# A minibinder against a PaaI family thioesterase

The binder covered a patch of a Bacillaceae PaaI family thioesterase made of a helix rich in acidic residues, the loop after it, an exposed β-strand and a basic stretch of another helix. The structures were modeled, so every effect on binding described here is a prediction, not a measurement.

Target sequence: MGMDNKIIKKMNGLLTHASDEDKGVIYQILEGIHDKNEGLYTTYITSFMKTSMEIRNDVLIMSIPISPFLHNSVDIVHGGFTATLADTAMGTLVNRKISHEVVAVTSEMKLNYIAPGVGNELRCEAKILHLGSKTSVTEAKIYNDKGTLIVAASGSFYLIPRTKKKD

Starting minibinder, 79 residues: DRSYFERILENEELVRRVRELLERAKDESARAKFDLDFDGRRFKVVLRVFYDDDGDYVLLQIRIKADDEEFYRIFRIRQ

Computed backbone of the complex, before any changes:
């Protein structure tokens, strides 16, 4: 059985008993694959999370809608997803401020989980605290759509040469 | 309490350009690039429209840039 037929068979089986929530999650994933294939996002993670972005006055704001896809077992956004949002926001900001001859890679990240991730949207605000020739230090704060502080994060990045020896 | 870029999205010229692009788009992707004057500044705007054959939605990406500032967002527009 080819992969296309396996996918069709699995989907039919899932939809036989799928809840409205299950269907919503399935559709979000299908939308994410479509959006990435159209070039709206460069990675599956950002596409599935539906990131939007704004950079102004050296602050990067990255937002995601809250949906069952992101939930833990008690319908709070999973701490791994808030960590991913913070890492993506801080890393994106650093990579926009450095030469294309280098790339920023995460060295460390610390998160303090202040409040449960509930609401309709998470909004991550990232700032560079230090940008040197070899390292960068950043901070990020995540709020929900009511202005509640959900996460306070800090990150450090190494700036390494972008290799082009392969291919 | 709206962000700066959300206020740009309400600009009459931007709205007109979005409407024009949506009218030009058919069952294929379409794009437009133009300069927008707002708040005494000049912004470069890129619009991209993608047609969703599933039926109910058109995808509109709006990207706005000036200097070191950038905004993008994707909208799903119910048909």
């Amino acid at each position: 059985m080819g992969m296309d037929n396996k996918i069709i068979k699995k989907m039919n089986g899932l939809l036989t008993h799928a809840s409205d929530e299950d269907k919503g999650v399935i559709y979000q994933i299908l939308e994410g694959i479509h959006d990435k294939n159209e070039g709206l996002y460069t990675t599956y993670i950002t596409s599935f999370m539906k990131t939007s972005m704004e950079i102004r006055n050296d602050v990067l704001i990255m937002s995601i809608p809250i949906s069952p896809f992101l939930h833990n077992s008690v319908d709070i956004v999973h701490g791994g997803f808030t960590a991913t949002l913070a890492d993506t926001a801080m890393g994106t900001l650093v990579n926009r401020k450095i030469s294309h001859e280098v790339v920023a890679v995460t060295s460390e990240m610390k998160l303090n989980y202040i409040a449960p991730g509930v609401g309709n949207e998470l909004r991550c605000e990232a700032k560079i605290l230090h940008l040197g020739s070899k390292t960068s230090v950043t901070e990020a704060k995540i709020y929900n759509d009511k202005g509640t502080l959900i996460v306070a994060a800090s990150g450090s990045f190494y700036l390494i040469p972008r290799t082009k020896k392969k291919d | 309490d709206r962000s700066y870029f959300e206020r740009i999205l309400e600009n009459e010229e931007l709205v007109r350009r979005v409407r024009e692009l949506l009218e030009r788009a058919k069952d294929e992707s379409a794009r437009a690039k133009f300069d927008l004057d707002f708040d005494g500044r000049r912004f470069k705007v890129v619009l991209r429209v993608f047609y969703d054959d599933d039926g109910d939605y058109v995808l509109l990406q709006i990207r706005i840039k000036a200097d070191d500032e950038e905004f993008y967002r994707i909208f799903r527009i119910r048909q």

All swaps were in the binder. Each mutant was built from and compared with the incumbent, the best design up to that point. Swaps came in groups, so an outcome belonged to the whole group.

## 1. Positions 5, 41 and 69

The first mutant combined p.Phe5Glu, p.Arg41Ser and p.Glu69Asp. Helical Phe5 had rested against target Glu54 and Arg56, and binder Arg41 lay near that same arginine. Glu69, on the fourth strand, had touched target Ile55, formed a salt bridge with Arg56 and hydrogen-bonded to the Asn57 backbone.

The set was predicted to impair binding, and the starting design stayed. The mutant could not be placed reliably on the target. Trading an aromatic ring for a carboxylate beside target Glu54 may have been costly.

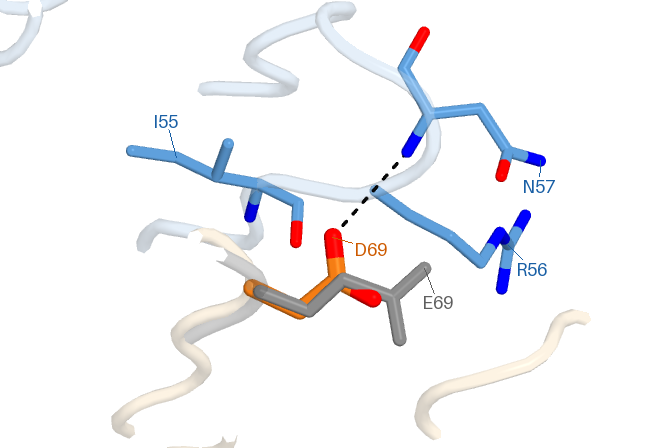
Binder swap p.Glu69Asp, old side chain in gray and new in orange, with target Ile55, Arg56 and Asn57 in blue. Here and below, any dashes link polar atoms that lie close in one sampled model; some don't hold up in repeat predictions, and the text doesn't count them.

## 2. Positions 59, 70 and 76

Next came p.Leu59Pro, p.Glu70Pro and p.Arg76Lys. Leu59 had grazed target His34, Asp35 and Leu40. Glu70 had paired its backbone with target Ile55, touched Met53 and bridged to Arg96, while Arg76 bridged to target Glu31 and Asp35.

These swaps were expected to hurt and were dropped. No dependable complex emerged. Proline lacks an amide hydrogen, so it probably disrupted strand pairing at these interface positions.

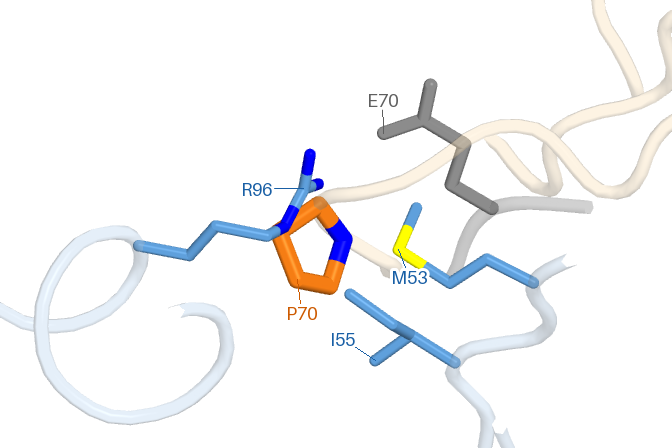
p.Glu70Pro overlaid on the incumbent's pose, with target Met53, Ile55 and Arg96.

## 3. Positions 61, 68, 73 and 76

This mutant carried p.Gln61Phe, p.Asp68Leu, p.Arg73Tyr and p.Arg76Val. Gln61 had contacted target Leu40, Asp68 had brushed target Ile55, Arg96 and Lys97, and Arg73 lay against target Ser52. Arg76 had supplied salt bridges to the acidic helix.

Predicted binding was impaired, leaving the incumbent in place. The binder's position was again uncertain, though valine could not have replaced the charge pairing of Arg76.

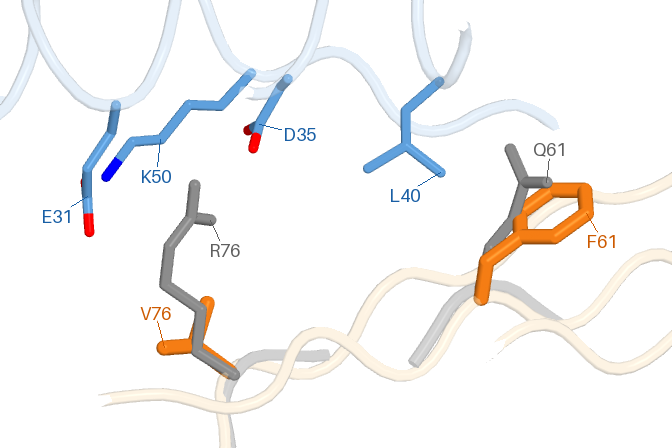
p.Arg76Val and p.Gln61Phe superimposed on the incumbent's pose, with target Glu31, Asp35, Leu40 and Lys50.

## 4. Positions 48, 54 and 69

Here p.Arg48Gln, p.Asp54Asn and p.Glu69Gln replaced charges with amides. Arg48 had hydrogen-bonded to the backbone of target Glu38, binder Asp54 had skimmed target Tyr27, and Glu69 had paired with target Arg56.

The combination was predicted to impair binding and was set aside. It gave no trustworthy binding mode. Glutamine can hydrogen-bond but cannot form a salt bridge, which may have mattered opposite target Arg56.

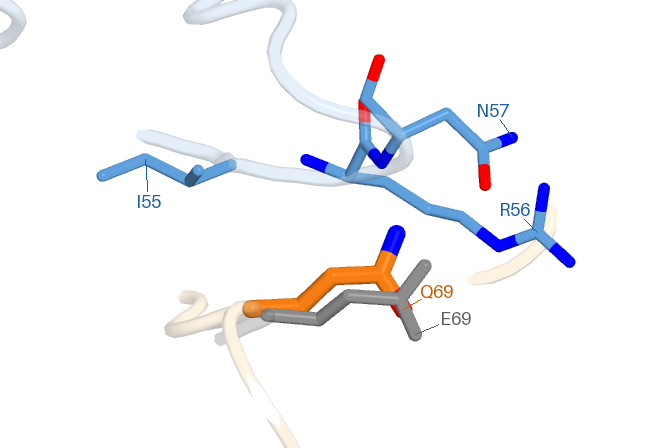
p.Glu69Gln overlaid on the incumbent's pose, with target Ile55, Arg56 and Asn57.

## 5. Positions 51, 59 and 69

The swaps were p.Tyr51Pro, p.Leu59Lys and p.Glu69Asp. Tyr51 had made no lasting target contact, Leu59 had only skirted target His34, Asp35 and Leu40, and Glu69 had engaged target Ile55, Arg56 and Asn57.

This mutant was predicted to improve binding greatly and became the incumbent with all three swaps. Lys59 formed salt bridges with target Glu31 and Asp35. Asp69 left target Ile55 but kept its bonds to Arg56 and Asn57, while Pro51 made no regular contact. Lysine plausibly suited the acidic helix better than leucine, although proline might also have helped by shaping the binder. Asp69 had appeared in mutant 1, so it did not guarantee a gain.

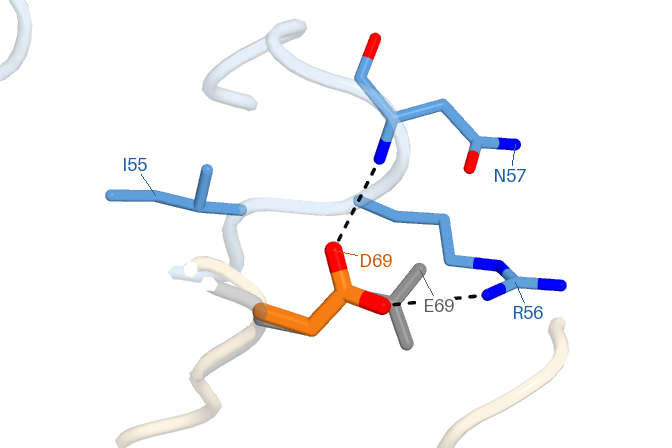
p.Glu69Asp with target Ile55, Arg56 and Asn57.

## 6. Positions 48, 50, 68 and 69

The next set was p.Arg48Glu, p.Phe50Ile, p.Asp68Trp and p.Asp69Phe. Arg48 had bonded to the target Glu38 backbone, and Phe50 had covered target Glu38 and Leu40. Asp68 and Asp69 had bridged to target Lys97 and Arg56, respectively.

It was expected to hurt badly, and the incumbent held. Ile50 kept the old contacts, but Glu48 lost the hydrogen bond. Trp68 and Phe69 both leaned on target Arg56, and Trp68 paired backbones with target Asn57. These contacts apparently could not make up for the lost salt bridges.

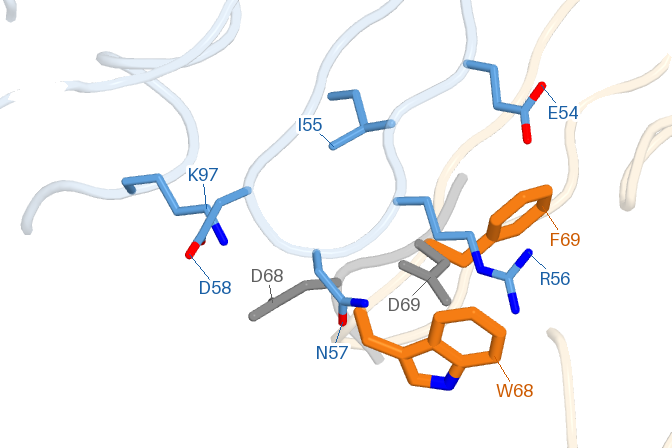
p.Asp69Phe and p.Asp68Trp with target Glu54, Ile55, Arg56, Asn57, Asp58 and Lys97.

## 7. Positions 3, 50, 53 and 69

This mutant joined p.Ser3Thr, p.Phe50Tyr, p.Asp53Thr and p.Asp69Arg. Ser3 and Asp53 had lightly touched target Glu54 and His34, respectively. Phe50 had rested on target Glu38 and Leu40, and Asp69 had paired with target Arg56.

Binding was predicted to be severely impaired, so nothing was kept. Thr3 drifted out of contact, Thr53 and Tyr50 met target His34, and Tyr50 hydrogen-bonded to target Asp35. The likeliest liability was Arg69, which turned attraction to target Arg56 into repulsion.

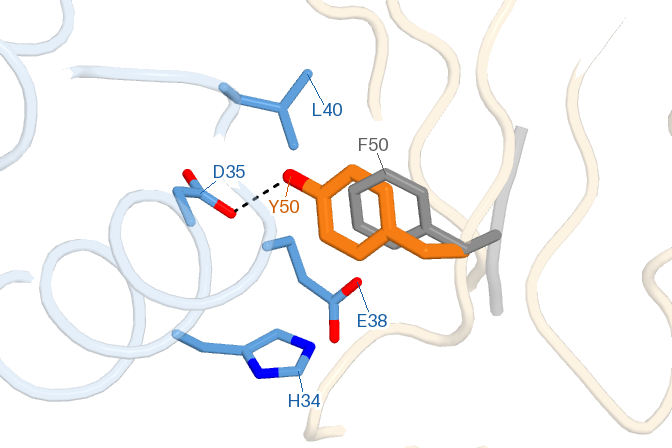
p.Phe50Tyr with target His34, Asp35, Glu38 and Leu40.

## 8. Positions 41, 50, 54 and 68

Here the swaps were p.Arg41Tyr, p.Phe50Tyr, p.Asp54Trp and p.Asp68Lys. Arg41 had sat near target Arg56, Phe50 on target Glu38 and Leu40, and Asp54 just within reach of target Tyr27. Asp68 had bridged to target Lys97, despite nearby target Asp58.

The group was expected to hurt and was discarded. Binder Tyr41 made no persistent contact, while Trp54 spread over target Tyr27, Leu30, Glu31 and His34. Tyr50 bonded to the target Glu38 backbone, and Arg48 lost its bond there. Lys68 faced the like charge of target Lys97, which may have outweighed the added contact.

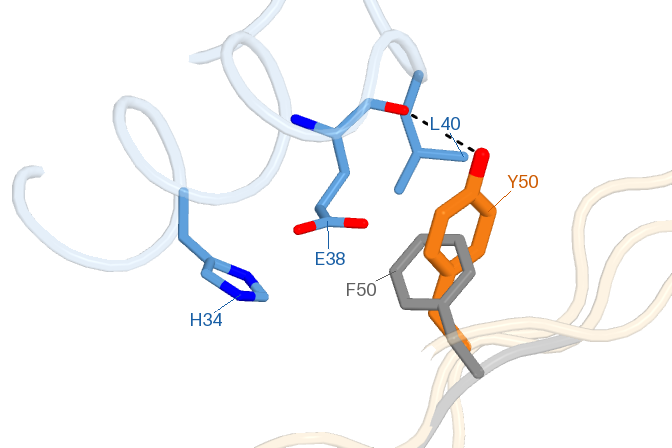
p.Phe50Tyr with target His34, Glu38 and Leu40.

## 9. Positions 41, 50 and 71

The swaps p.Arg41Lys, p.Phe50Tyr and p.Phe71Tyr were all conservative. Arg41 had neighbored target Arg56, Phe50 had contacted target Glu38 and Leu40, and Phe71 had lain against target Glu54.

Together they were predicted to impair binding, and the incumbent remained. Lys41 and Tyr71 kept their predecessors' neighbors, but Tyr50 lost contact with target Glu38. Its added hydroxyl may have fitted this site poorly.

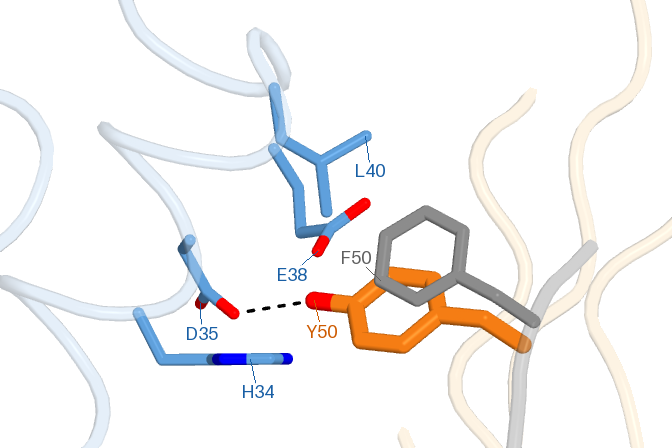
p.Phe50Tyr with target His34, Asp35, Glu38 and Leu40.

## 10. Positions 71, 73 and 74

The fourth strand received p.Phe71Tyr, p.Arg73Lys and p.Ile74Val. Phe71 had touched target Glu54, Arg73 target Ser52, and Ile74 target Leu40 and Tyr41.

All three entered a new incumbent, as the mutant was expected to help binding. Tyr71 only grazed target Met53 and Glu54, while Lys73 and Val74 preserved the old contacts. Elsewhere, binder Lys59 reached target Leu40 and Gln61 bonded to its backbone. The smaller valine perhaps let the sheet settle closer, but the contacts offered no firm explanation.

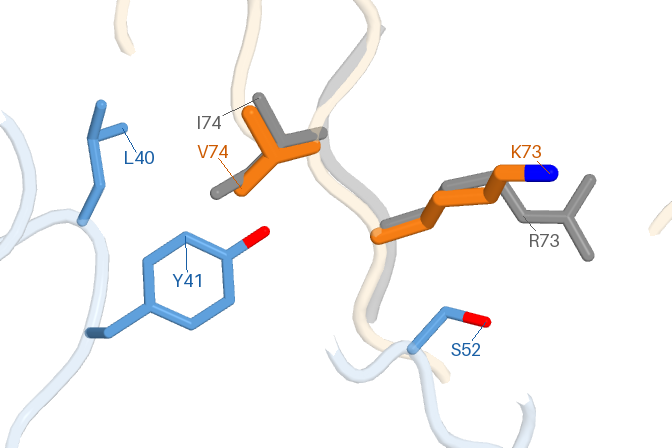
p.Ile74Val and p.Arg73Lys with target Leu40, Tyr41 and Ser52.

## 11. Positions 41, 50, 61 and 76

This mutant contained p.Arg41Leu, p.Phe50Tyr, p.Gln61Ile and p.Arg76Lys. Arg41 had been near target Arg56. Phe50 and Gln61 had both touched target Leu40, with Phe50 also on Glu38 and Gln61 bonded to the Leu40 backbone. Arg76 had bridged to target Glu31.

The swaps were predicted to impair binding and went no further. Leu41 fell out of contact, Lys76 kept the bridge, and Ile61 touched target Leu40 without the hydrogen bond. Tyr50 left target Glu38 for His34 and Asp35, and binder Lys59 slipped off target Leu40. Poorer packing around that leucine was a possible cause.

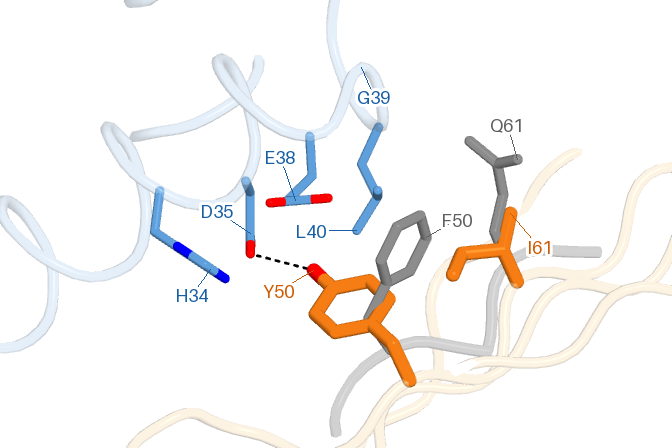
p.Phe50Tyr and p.Gln61Ile with target His34, Asp35, Glu38, Gly39 and Leu40.

## 12. Positions 50, 53, 57 and 61

Next were p.Phe50Val, p.Asp53Leu, p.Tyr57Thr and p.Gln61Leu. Phe50 had covered target Glu38 and Leu40, Asp53 had met target His34, and Tyr57 had no stable partner. Gln61 had touched and hydrogen-bonded to target Leu40.

Predicted binding improved, and the incumbent took on all four swaps. Val50 and Leu53 retained the old contacts, Thr57 brushed target Tyr27, and Leu61 lay against target Leu40. Aliphatic side chains plausibly suited this nonpolar spot. Since Leu61, like Ile61, gave up the hydrogen bond, that bond seemed dispensable.

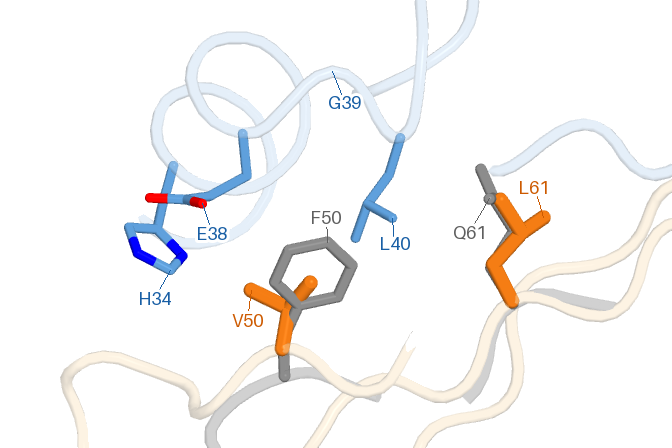
p.Phe50Val and p.Gln61Leu with target His34, Glu38, Gly39 and Leu40.

## 13. Positions 6, 52, 54 and 69

Acidic residues were replaced in p.Glu6Gln, p.Asp52Ser, p.Asp54Ala and p.Asp69Arg. Glu6 had no regular target contact, Asp52 lay near target Glu31, Asp54 had hydrogen-bonded to target Tyr27, and Asp69 had bridged to target Arg56.

This was expected to hurt, and the incumbent stood. Gln6 stayed clear, binder Ser52 skimmed target Glu31 and His34, and the Ala54 backbone bonded to target Glu31. Arg69 again confronted target Arg56, probably the main cost.

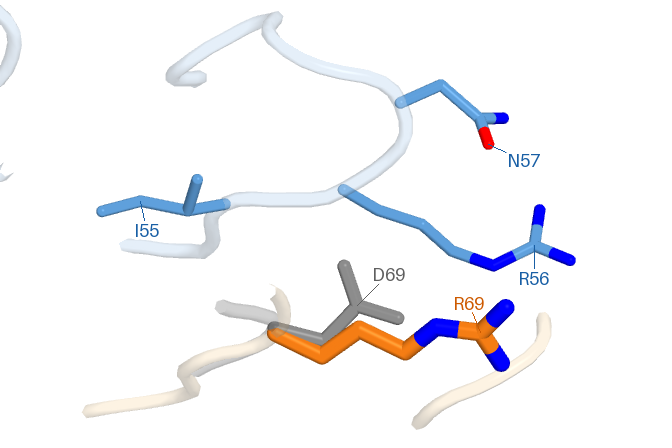
p.Asp69Arg with target Ile55, Arg56 and Asn57.

## 14. Positions 48, 59 and 79

The swaps were p.Arg48Lys, p.Lys59Ala and p.Gln79Arg. Arg48 had bonded to the target Glu38 backbone, Lys59 had bridged to target Glu31 and Asp35 and touched Leu40, and Gln79 had no lasting contact.

Predicted binding was essentially unchanged, so the incumbent stayed. Lys48 kept the bond and reached target Leu40, Arg79 found no partner, and Ala59 lost the bridges. Either those bridges mattered less than mutant 5 suggested, or new contacts compensated, such as binder Ser29 bonding to target Glu38.

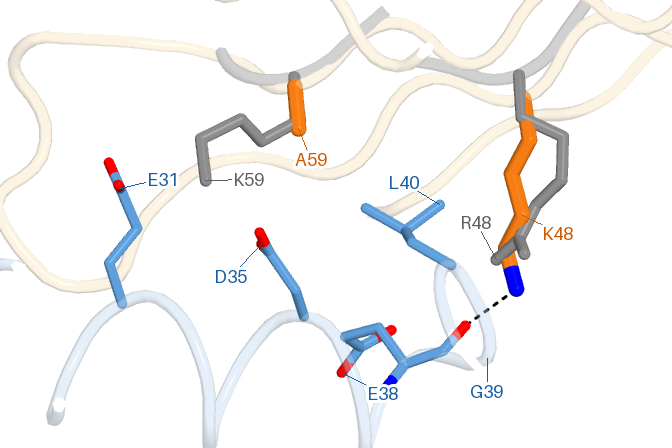
p.Lys59Ala and p.Arg48Lys with target Glu31, Asp35, Glu38, Gly39 and Leu40.

## 15. Positions 48, 52 and 72

This mutant combined p.Arg48Lys, p.Asp52Ser and p.Tyr72Gln. Arg48 had bonded to the target Glu38 backbone, and Asp52 had neighbored target Glu31. Tyr72 had hydrogen-bonded to the target Leu40 backbone and paired its own backbone with target Met53.

The set was expected neither to help nor to hurt and was not adopted. Lys48 behaved as before, and binder Ser52 removed the like-charge pairing. Gln72 lost the bond to target Leu40 but kept the strand pairing, suggesting that the backbone mattered more here than the side chain.

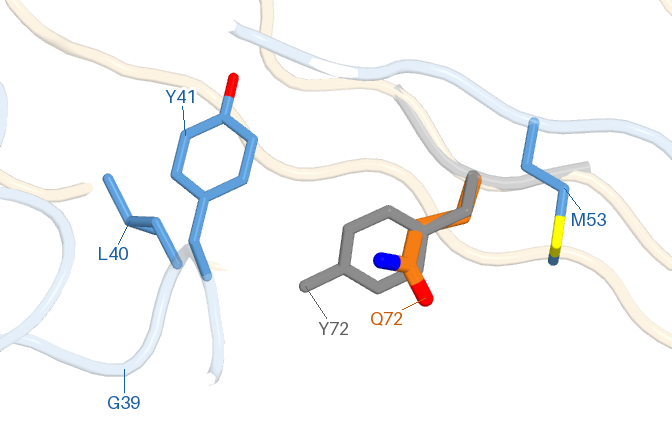
p.Tyr72Gln with target Gly39, Leu40, Tyr41 and Met53.

## What the target wanted

The best design was mutant 12, which accumulated the swaps of mutants 5, 10 and 12. It had a confidently modeled interface and was predicted to bind far better than the start.

Final sequence: DRSYFERILENEELVRRVRELLERAKDESARAKFDLDFDGRRFKVVLRVVPDLDGDTVKLLIRIKADDDEYYKVFRIRQ

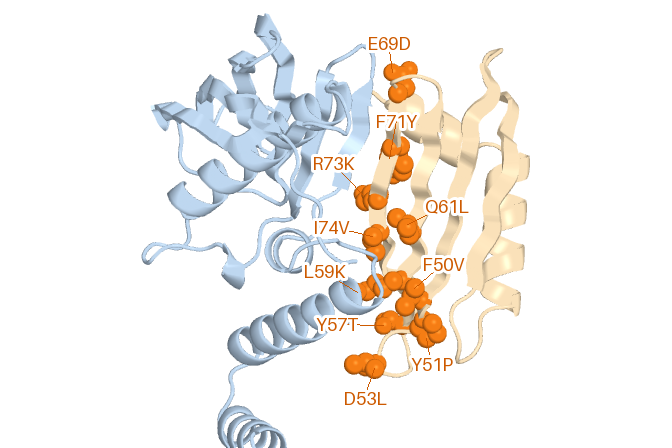
The final complex, with the target in pale blue, the binder in pale orange and side chains that differ from the start as orange spheres.

The predictions favored a binder strand paired with target Met53 and Ile55 through positions 72 and 70, with acids at 68, 69 and 70 facing target Lys97, Arg56 and Arg96. Every mutant without an acid at 69 fared worse.

Around target Leu40 they favored modest aliphatic side chains, namely binder Val50, Leu61 and Val74, with Leu53 against target His34. A basic residue at 48 served the target Glu38 backbone. Binder Lys59 and Arg76 complemented the acidic helix, although Lys59 appeared replaceable.

Although no swap was tested alone, the predictions argued against positive charge at 68 or 69, proline in the pairing strand, and tyrosine at 50, whose extra hydrogen bonds never came with a gain.